Client: The target is the putative protein adenylyltransferase MJ0141 from Euryarchaeota: MEIIEIIKEFKKDISTILKDKLDRVILFGSYARGDYDEESDVDVLILVKEMPTLKEKQKIIKIASRYSLKYDILISPIIYKKTIKTSFIDEVENYGVEV

My starting nanobody, numbered sequentially, is: QVQLQESGGGLVQAGGSLRLSCAASGSIRSLRNMGWYRQAPGKEREFVAGIFRGRFTLYADSVKGRFTISRDNAKNTVYLQMNSLKPEDTAVYYCAVIERLLDLDDFFDVDRVDYWGQGTQVTVSS

Backbone model:
Amino acid sequence: MEIIEIIKEFKKDISTILKDKLDRVILFGSYARGDYDEESDVDVLILVKEMPTLKEKQKIIKIASRYSLKYDILISPIIYKKTIKTSFIDEVENYGVEV
Amino acid sequence: QVQLQESGGGLVQAGGSLRLSCAASGSIRSLRNMGWYRQAPGKEREFVAGIFRGRFTLYADSVKGRFTISRDNAKNTVYLQMNSLKPEDTAVYYCAVIERLLDLDDFFDVDRVDYWGQGTQVTVSS
């Protein structure tokens, strides 16, 4: 199963947790650029309209761990509330792959 | 297991510069998110600068524009270039690792740090 299809399934589970708080899920980092190796994390931006609660964050970590074990990858999510543009967001906008 | 060793501290006059180094050992995965913290006498340890996912940077407002964090990924070494130093920058500076960074606020919560270095003293005289 290709990484994009795996992250699409991950997004569906995240959506049930975050509901209206979820804006987008974006693959970024080496997997989005195509220069990953066998030790690379799968960097996933979870863009939100509102920051999740601690309980919701814990559920997201558990879902990420479940997918990581199932597909023998390491999903590394980072949650970000959209704000003023920064260099991090510029890389996501230039190389990120919306899922 | 992560081990961290800071160096480069010392005595410097106000307006001067210092460069701190943190040599880290551990897996590449464990060392993706690193930071510098500081603790002045009688104060709580506070965030100074962070580098996450190996390349992105974040700074405390009090040091923004004066300090620069950088990383040599080949050497697993993180640097803090400190310019325009002030007496209020006097503190013990600690290198730190957060193994699992879920959001950027984690840098500001010292309880989220998984590994600490032993610290290096920076003293800025007027």
């Amino acid at each position: 199963m290709e990484i994009i299809e795996i992250i699409k399934e991950f997004k569906k589970d995240i959506s049930t947790i975050l509901k209206d708080k979820l804006d987008r899920v974006i693959l970024f980092g080496s997997y989005a650029r195509g220069d990953y190796d066998e030790e690379s994390d799968v960097d996933v931006l979870i863009l939100v309209k509102e920051m999740p609660t601690l309980k919701e964050k814990q559920k997201i970590i558990k879902i990420a761990s479940r997918y990581s074990l199932k597909y023998d990858i390491l999903i590394s999510p980072i949650i970000y509330k959209k704000t003023i543009k920064t260099s991090f967001i510029d890389e996501v906008e230039n190389y990120g792959v919306e899922v | 297991q992560v081990q961290l060793q800071e160096s480069g501290g010392g005595l410097v006059q106000a307006g001067g510069s210092l460069r701190l180094s943190c040599a880290a050992s551990g897996s590449i995965r464990s060392l993706r998110n690193m930071g510098w913290y500081r603790q002045a006498p009688g104060k709580e340890r506070e965030f100074v600068a962070g580098i996450f996912r190996g390349r992105f940077t974040l700074y405390a407002d009090s040091v923004k524009g004066r300090f620069t964090i950088s990383r040599d990924n080949a050497k697993n070494t993180v640097y803090l270039q400190m310019n325009s130093l002030k007496p209020e920058d006097t503190a013990v500076y600690y290198c730190a690792v957060i193994e699992r960074l879920l959001d950027l606020d984690d840098f500001f919560d010292v309880d989220r740090v998984d590994y600490w270095g032993q610290g290096t003293q920076v003293t800025v005289s007027s």

Consultant: Every structure and binding effect here is inferred by computation, not measured.

Client: Give me a call on F52Y in the binder's CDR2: keep, cut, or indifferent?

Consultant: Cut; predicted binding worsens. F52 rests against the target's I78 and F88, while tyrosine holds only I78. The added hydroxyl may fit this greasy patch poorly. The starting sequence remains the template.

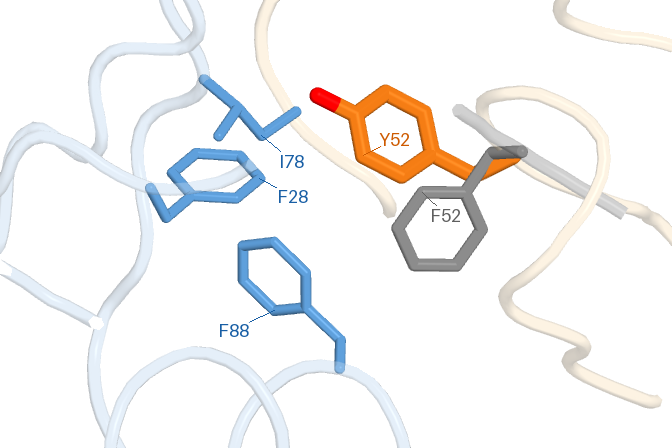
F52Y with target F28, I78 and F88, showing the old side chain in gray, the new in orange and target residues in blue. Only one of the repeated predictions is pictured each time, with dashes for its possible hydrogen bonds; the description keeps to bonds found in a majority of the models.

Client: I'm thinking about I28V in CDR1. Worth it?

Consultant: Probably, yes. A gain in binding is predicted. Neither side chain touches the target consistently, though the binder's R53 now packs against target I78. The benefit may be indirect, through how the loops settle. This design becomes the template.

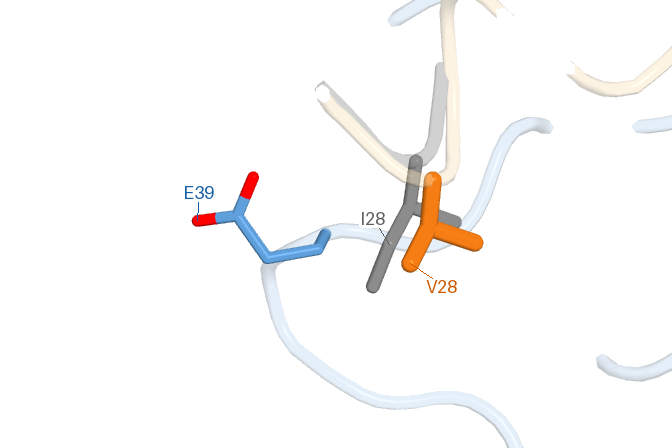
I28V with target E39.

Client: I'm tempted to drop F52N from the panel. Would that mean missing a better binder?

Consultant: No, drop it; predicted binding declines sharply, and no reliable bound structure emerges. A small polar amide is probably a poor replacement for the ring that covers target I78 and F88.

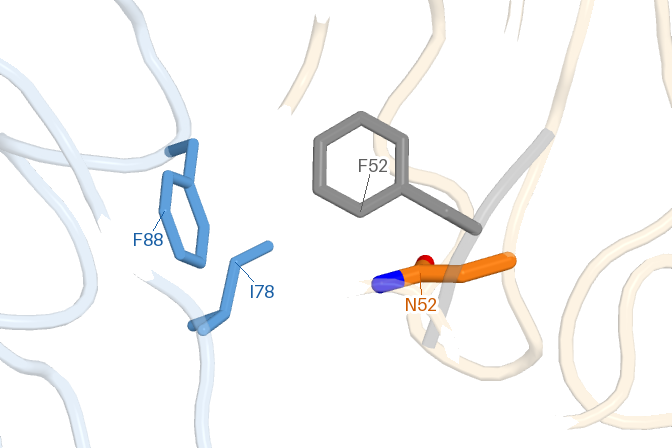
F52N laid onto the template's pose, with target I78 and F88.

Client: What's your call on R100L in CDR3?

Consultant: Cut; modelled binding is much worse. R100 only grazes the target's helical I61 and S65, and leucine grazes I61 alone. Such light contacts don't explain so large a loss.

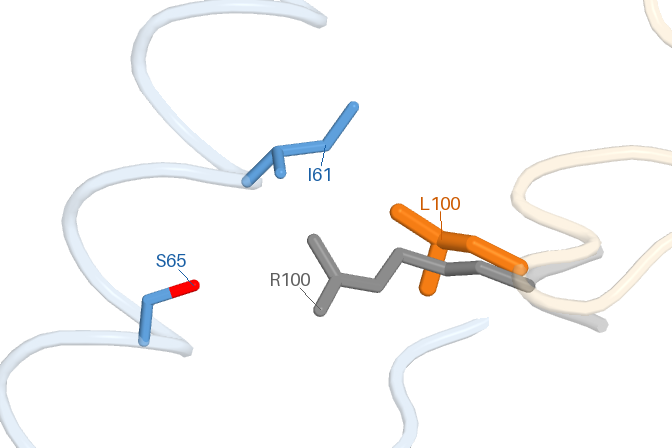
R100L with target I61 and S65.

Client: Is F56R in CDR2 worth making?

Consultant: Probably not; binding is predicted to fall steeply. F56 lies against F88 and E91 on a target helix. Arginine could in principle pair with E91, but the complex can no longer be placed with confidence. That suggests an aromatic ring matters more here than an added charge.

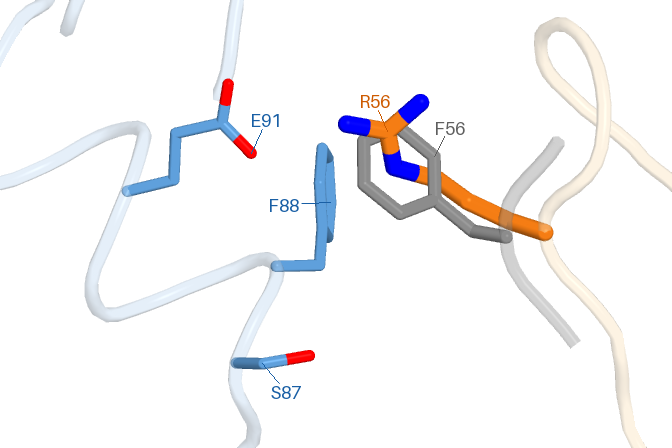
F56R with target S87, F88 and E91.

Client: Would I miss a better binder by skipping R29A, F56Y and L102E together?

Consultant: No, skip it; expected binding drops heavily, with no dependable pose. In the template, R29 forms a salt bridge with target D41, hydrogen-bonds to the E39 backbone and leans on L74. L102 nestles among target K57, I61, P77 and I79. Removing the first charge or burying a new one could each be costly, but neither can be separated from F56Y.

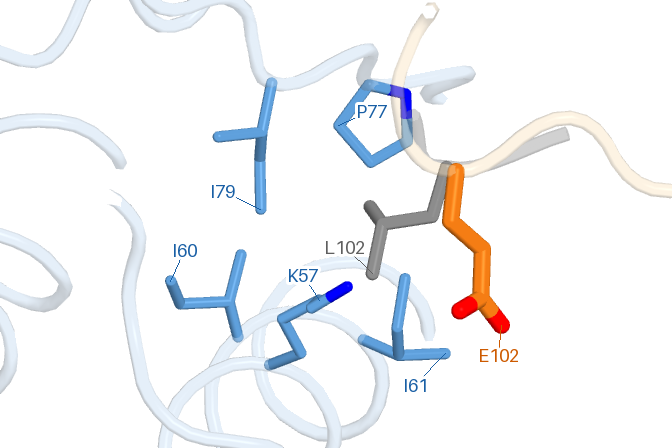
L102E with target K57, I60, I61, P77 and I79.

Client: Keep or cut R100T, L102Q and D103Q, all in CDR3?

Consultant: Cut; predicted binding is far weaker, and the binding mode is uncertain. The template's D103 pairs with target K57 and touches M51 and I79. Glutamine there gives up the charge, while at 102 it puts a polar group into a largely hydrophobic site. The blame could lie with any of the three.

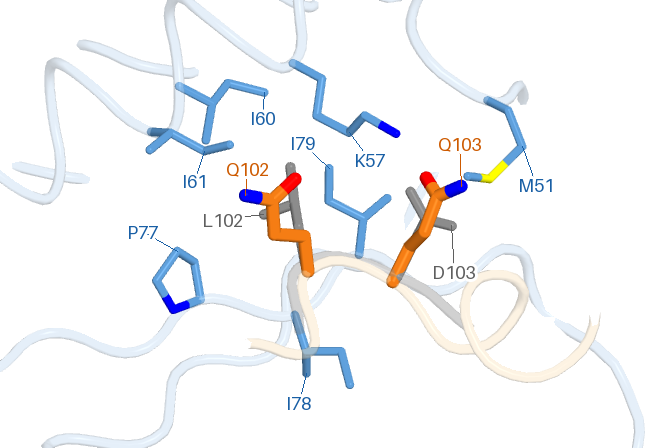
L102Q and D103Q with target M51, K57, I60, I61, P77, I78 and I79.

Client: How about R53S, F56Y and R100L? Worth it?

Consultant: Probably not; a fall in binding is predicted. R53 makes a salt bridge with target D43 and hydrogen bonds to S76 and P77, all lost with serine. Y56 keeps the ring's contacts and adds target F28, and L100 settles against I61, but these gains evidently don't make up for the losses.

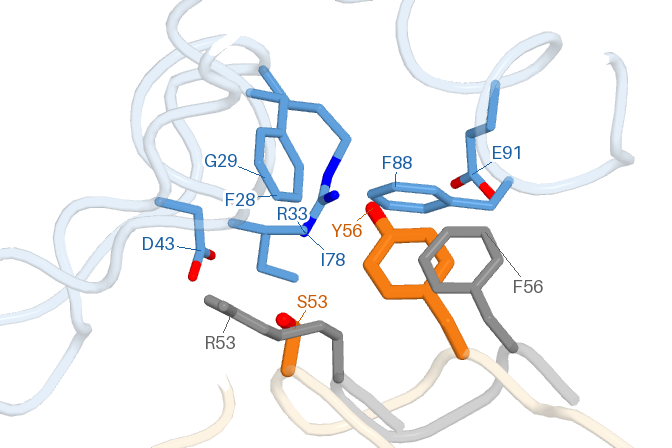
R53S and F56Y with target F28, G29, R33, D43, I78, F88 and E91.

Client: Would I regret dropping the design with R29K, R53D and L102I?

Consultant: No; computed binding declines a great deal. K29 retains the hydrogen bond to target E39 but loses D41 and L74. D53 puts a negative charge beside target D43, which likely repels it. I102 keeps its backbone bond to target I79 but loses K57 and P77. Each could contribute.

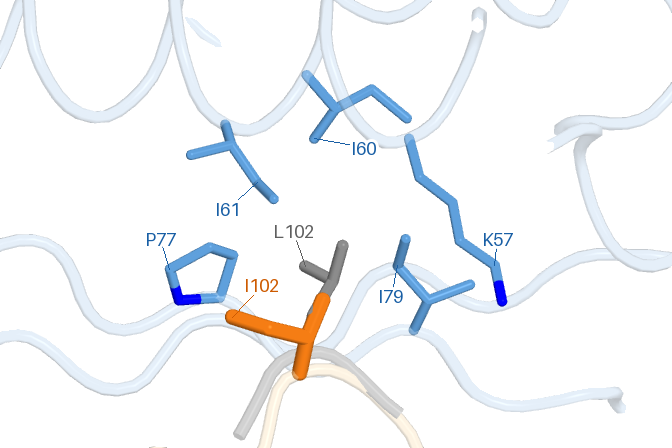
L102I with target K57, I60, I61, P77 and I79.

Client: Give me a call on F52Y again, now that the template carries V28.

Consultant: Cut; predicted binding worsens, this time by a lot. Tyrosine again loses target F88. As before, the binder's R53 gains a salt bridge to target D41 while R32 loses its bridge to D43, suggesting that the hydroxyl disturbs neighboring contacts too.

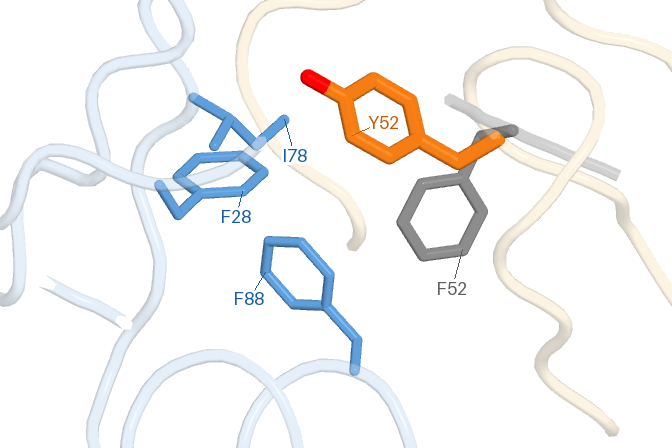
F52Y with target F28, I78 and F88.

Client: Is R53G on its own worth a try?

Consultant: Probably not; weaker binding is expected. Glycine makes no lasting contact, so the salt bridge to target D43 and the hold on the S76 to I78 strand disappear with nothing in return. It may also loosen CDR2.

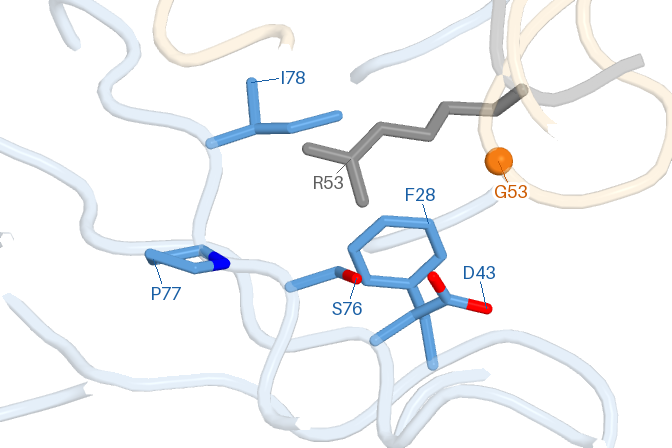
R53G with target F28, D43, S76, P77 and I78.

Client: If I leave out the design with V28I, F52V and D103T, do I miss a better binder?

Consultant: No, it is predicted to bind about the same, so the template stays. Residue 28 still makes no stable contact. V52 merely brushes target I78, and T103 keeps M51 but loses K57 and I79, while the binder's R29 gains packing on target E39. The contacts don't explain the even result, but the ring at 52 seems dispensable in this combination.

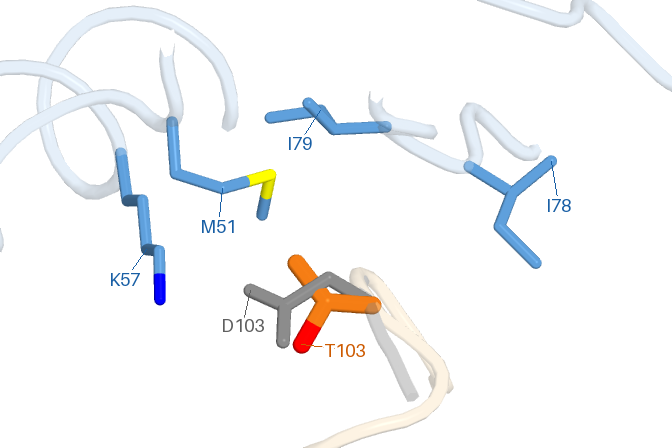
D103T with target M51, K57, I78 and I79.

Client: F52I, R53V and D103S: keep, cut, or indifferent?

Consultant: Cut; modelled binding deteriorates badly. I52 loses target F88 and hardly reaches I78, V53 only skims D43 and I78, and S103 holds just I79. Thinning the contacts at two adjacent CDR2 positions may be too much, though no substitution is isolated.

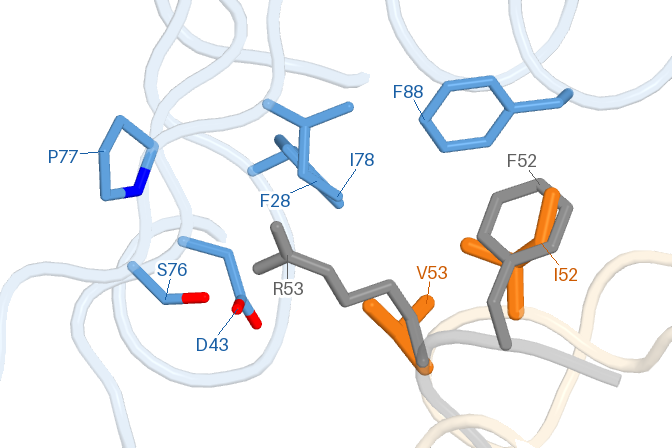
R53V and F52I with target F28, D43, S76, P77, I78 and F88.

Client: I'm considering R53A, F56Y and D103T. Worth it?

Consultant: Probably, yes. Stronger binding is predicted, and this becomes the template. A53 gives up arginine's polar contacts but packs against target F28. Y56 also reaches F28, keeps F88 and E91, and adds a hydrogen bond to E91. T103 holds M51 without the K57 salt bridge. A snugger fit around target F28 plausibly outweighs the lost charge pairs, but the credit belongs to the three together.

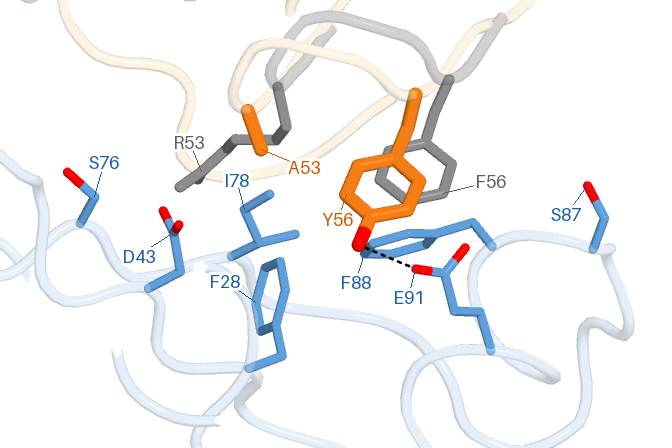
R53A and F56Y with target F28, D43, S76, I78, S87, F88 and E91.

Client: I'm tempted to drop V28I with E99L and F108L in CDR3. Would I miss a better binder?

Consultant: No, expected binding is about level, and the template is unchanged. None of these positions holds the target before or after, which may explain the tolerance. The binder's A53 does slip off target F28, at no evident net cost.

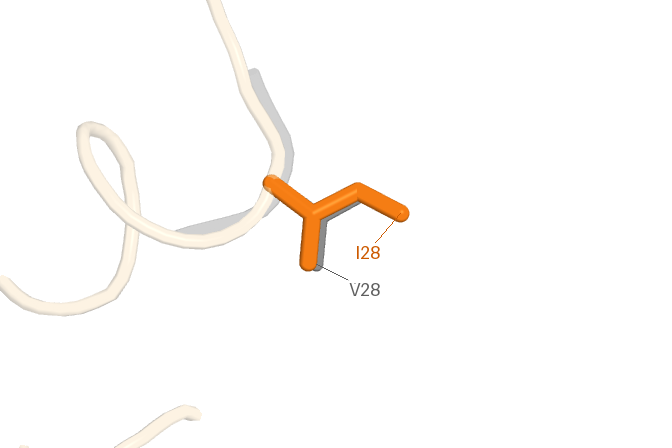
V28I, with no target residue close enough to draw.

Client: What's your call on L102D?

Consultant: Cut; predicted binding worsens greatly. The backbone hydrogen bond to target I79 survives, but leucine's packing on K57, I61, P77 and I79 is gone. Even with K57 nearby, a short charged side chain appears ill suited to this site, and new contacts from the binder's R55, Y56 and T103 don't compensate.

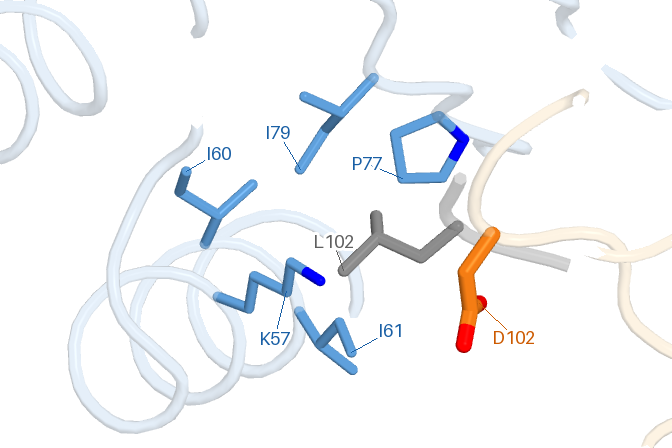
L102D with target K57, I60, I61, P77 and I79.

Client: Which design comes out best overall?

Consultant: The one carrying I28V, R53A, F56Y and D103T. It has a confidently modelled interface and is predicted to bind far better than the start: QVQLQESGGGLVQAGGSLRLSCAASGSVRSLRNMGWYRQAPGKEREFVAGIFAGRYTLYADSVKGRFTISRDNAKNTVYLQMNSLKPEDTAVYYCAVIERLLTLDDFFDVDRVDYWGQGTQVTVSS

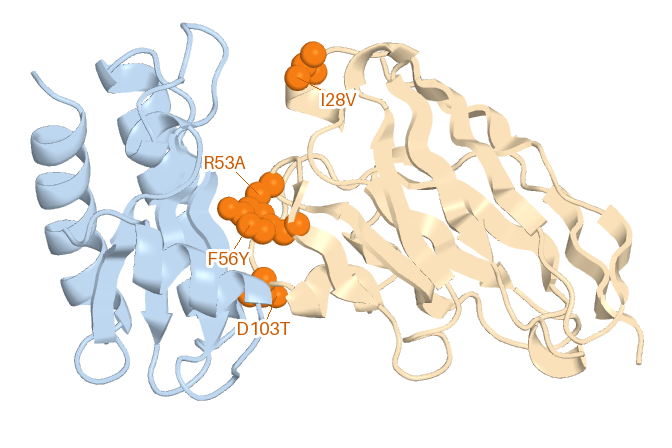
The whole final complex, with the target pale blue, the binder pale orange and side chains that differ from the start as orange spheres.

Client: So what does this target want from a binder?

Consultant: The predictions favor hydrophobic packing with charge pairs alongside. In CDR3, that means leucine at 102, filling the site by target I61, P77 and I79 while its backbone bonds to I79, with L104 against target Y80. In CDR2, they favor phenylalanine at 52 over target I78 and F88, and an aromatic at 56, where tyrosine can hydrogen-bond to E91. Alanine at 53 and threonine at 103 do well in company with that tyrosine.

The binder's R29 and R32 meet the target's acidic D41, R32 also reaches D43, and R55 pairs with E91, though none is varied alone. Away from direct contact, valine is modestly sized and favored at binder position 28.

The predictions argue against tyrosine or asparagine at 52, glycine at 53, arginine at 56, leucine at 100 and aspartate at 102. Other polar residues at 102, or an acid facing target D43, also look unfavorable, though that evidence comes only from combined substitutions.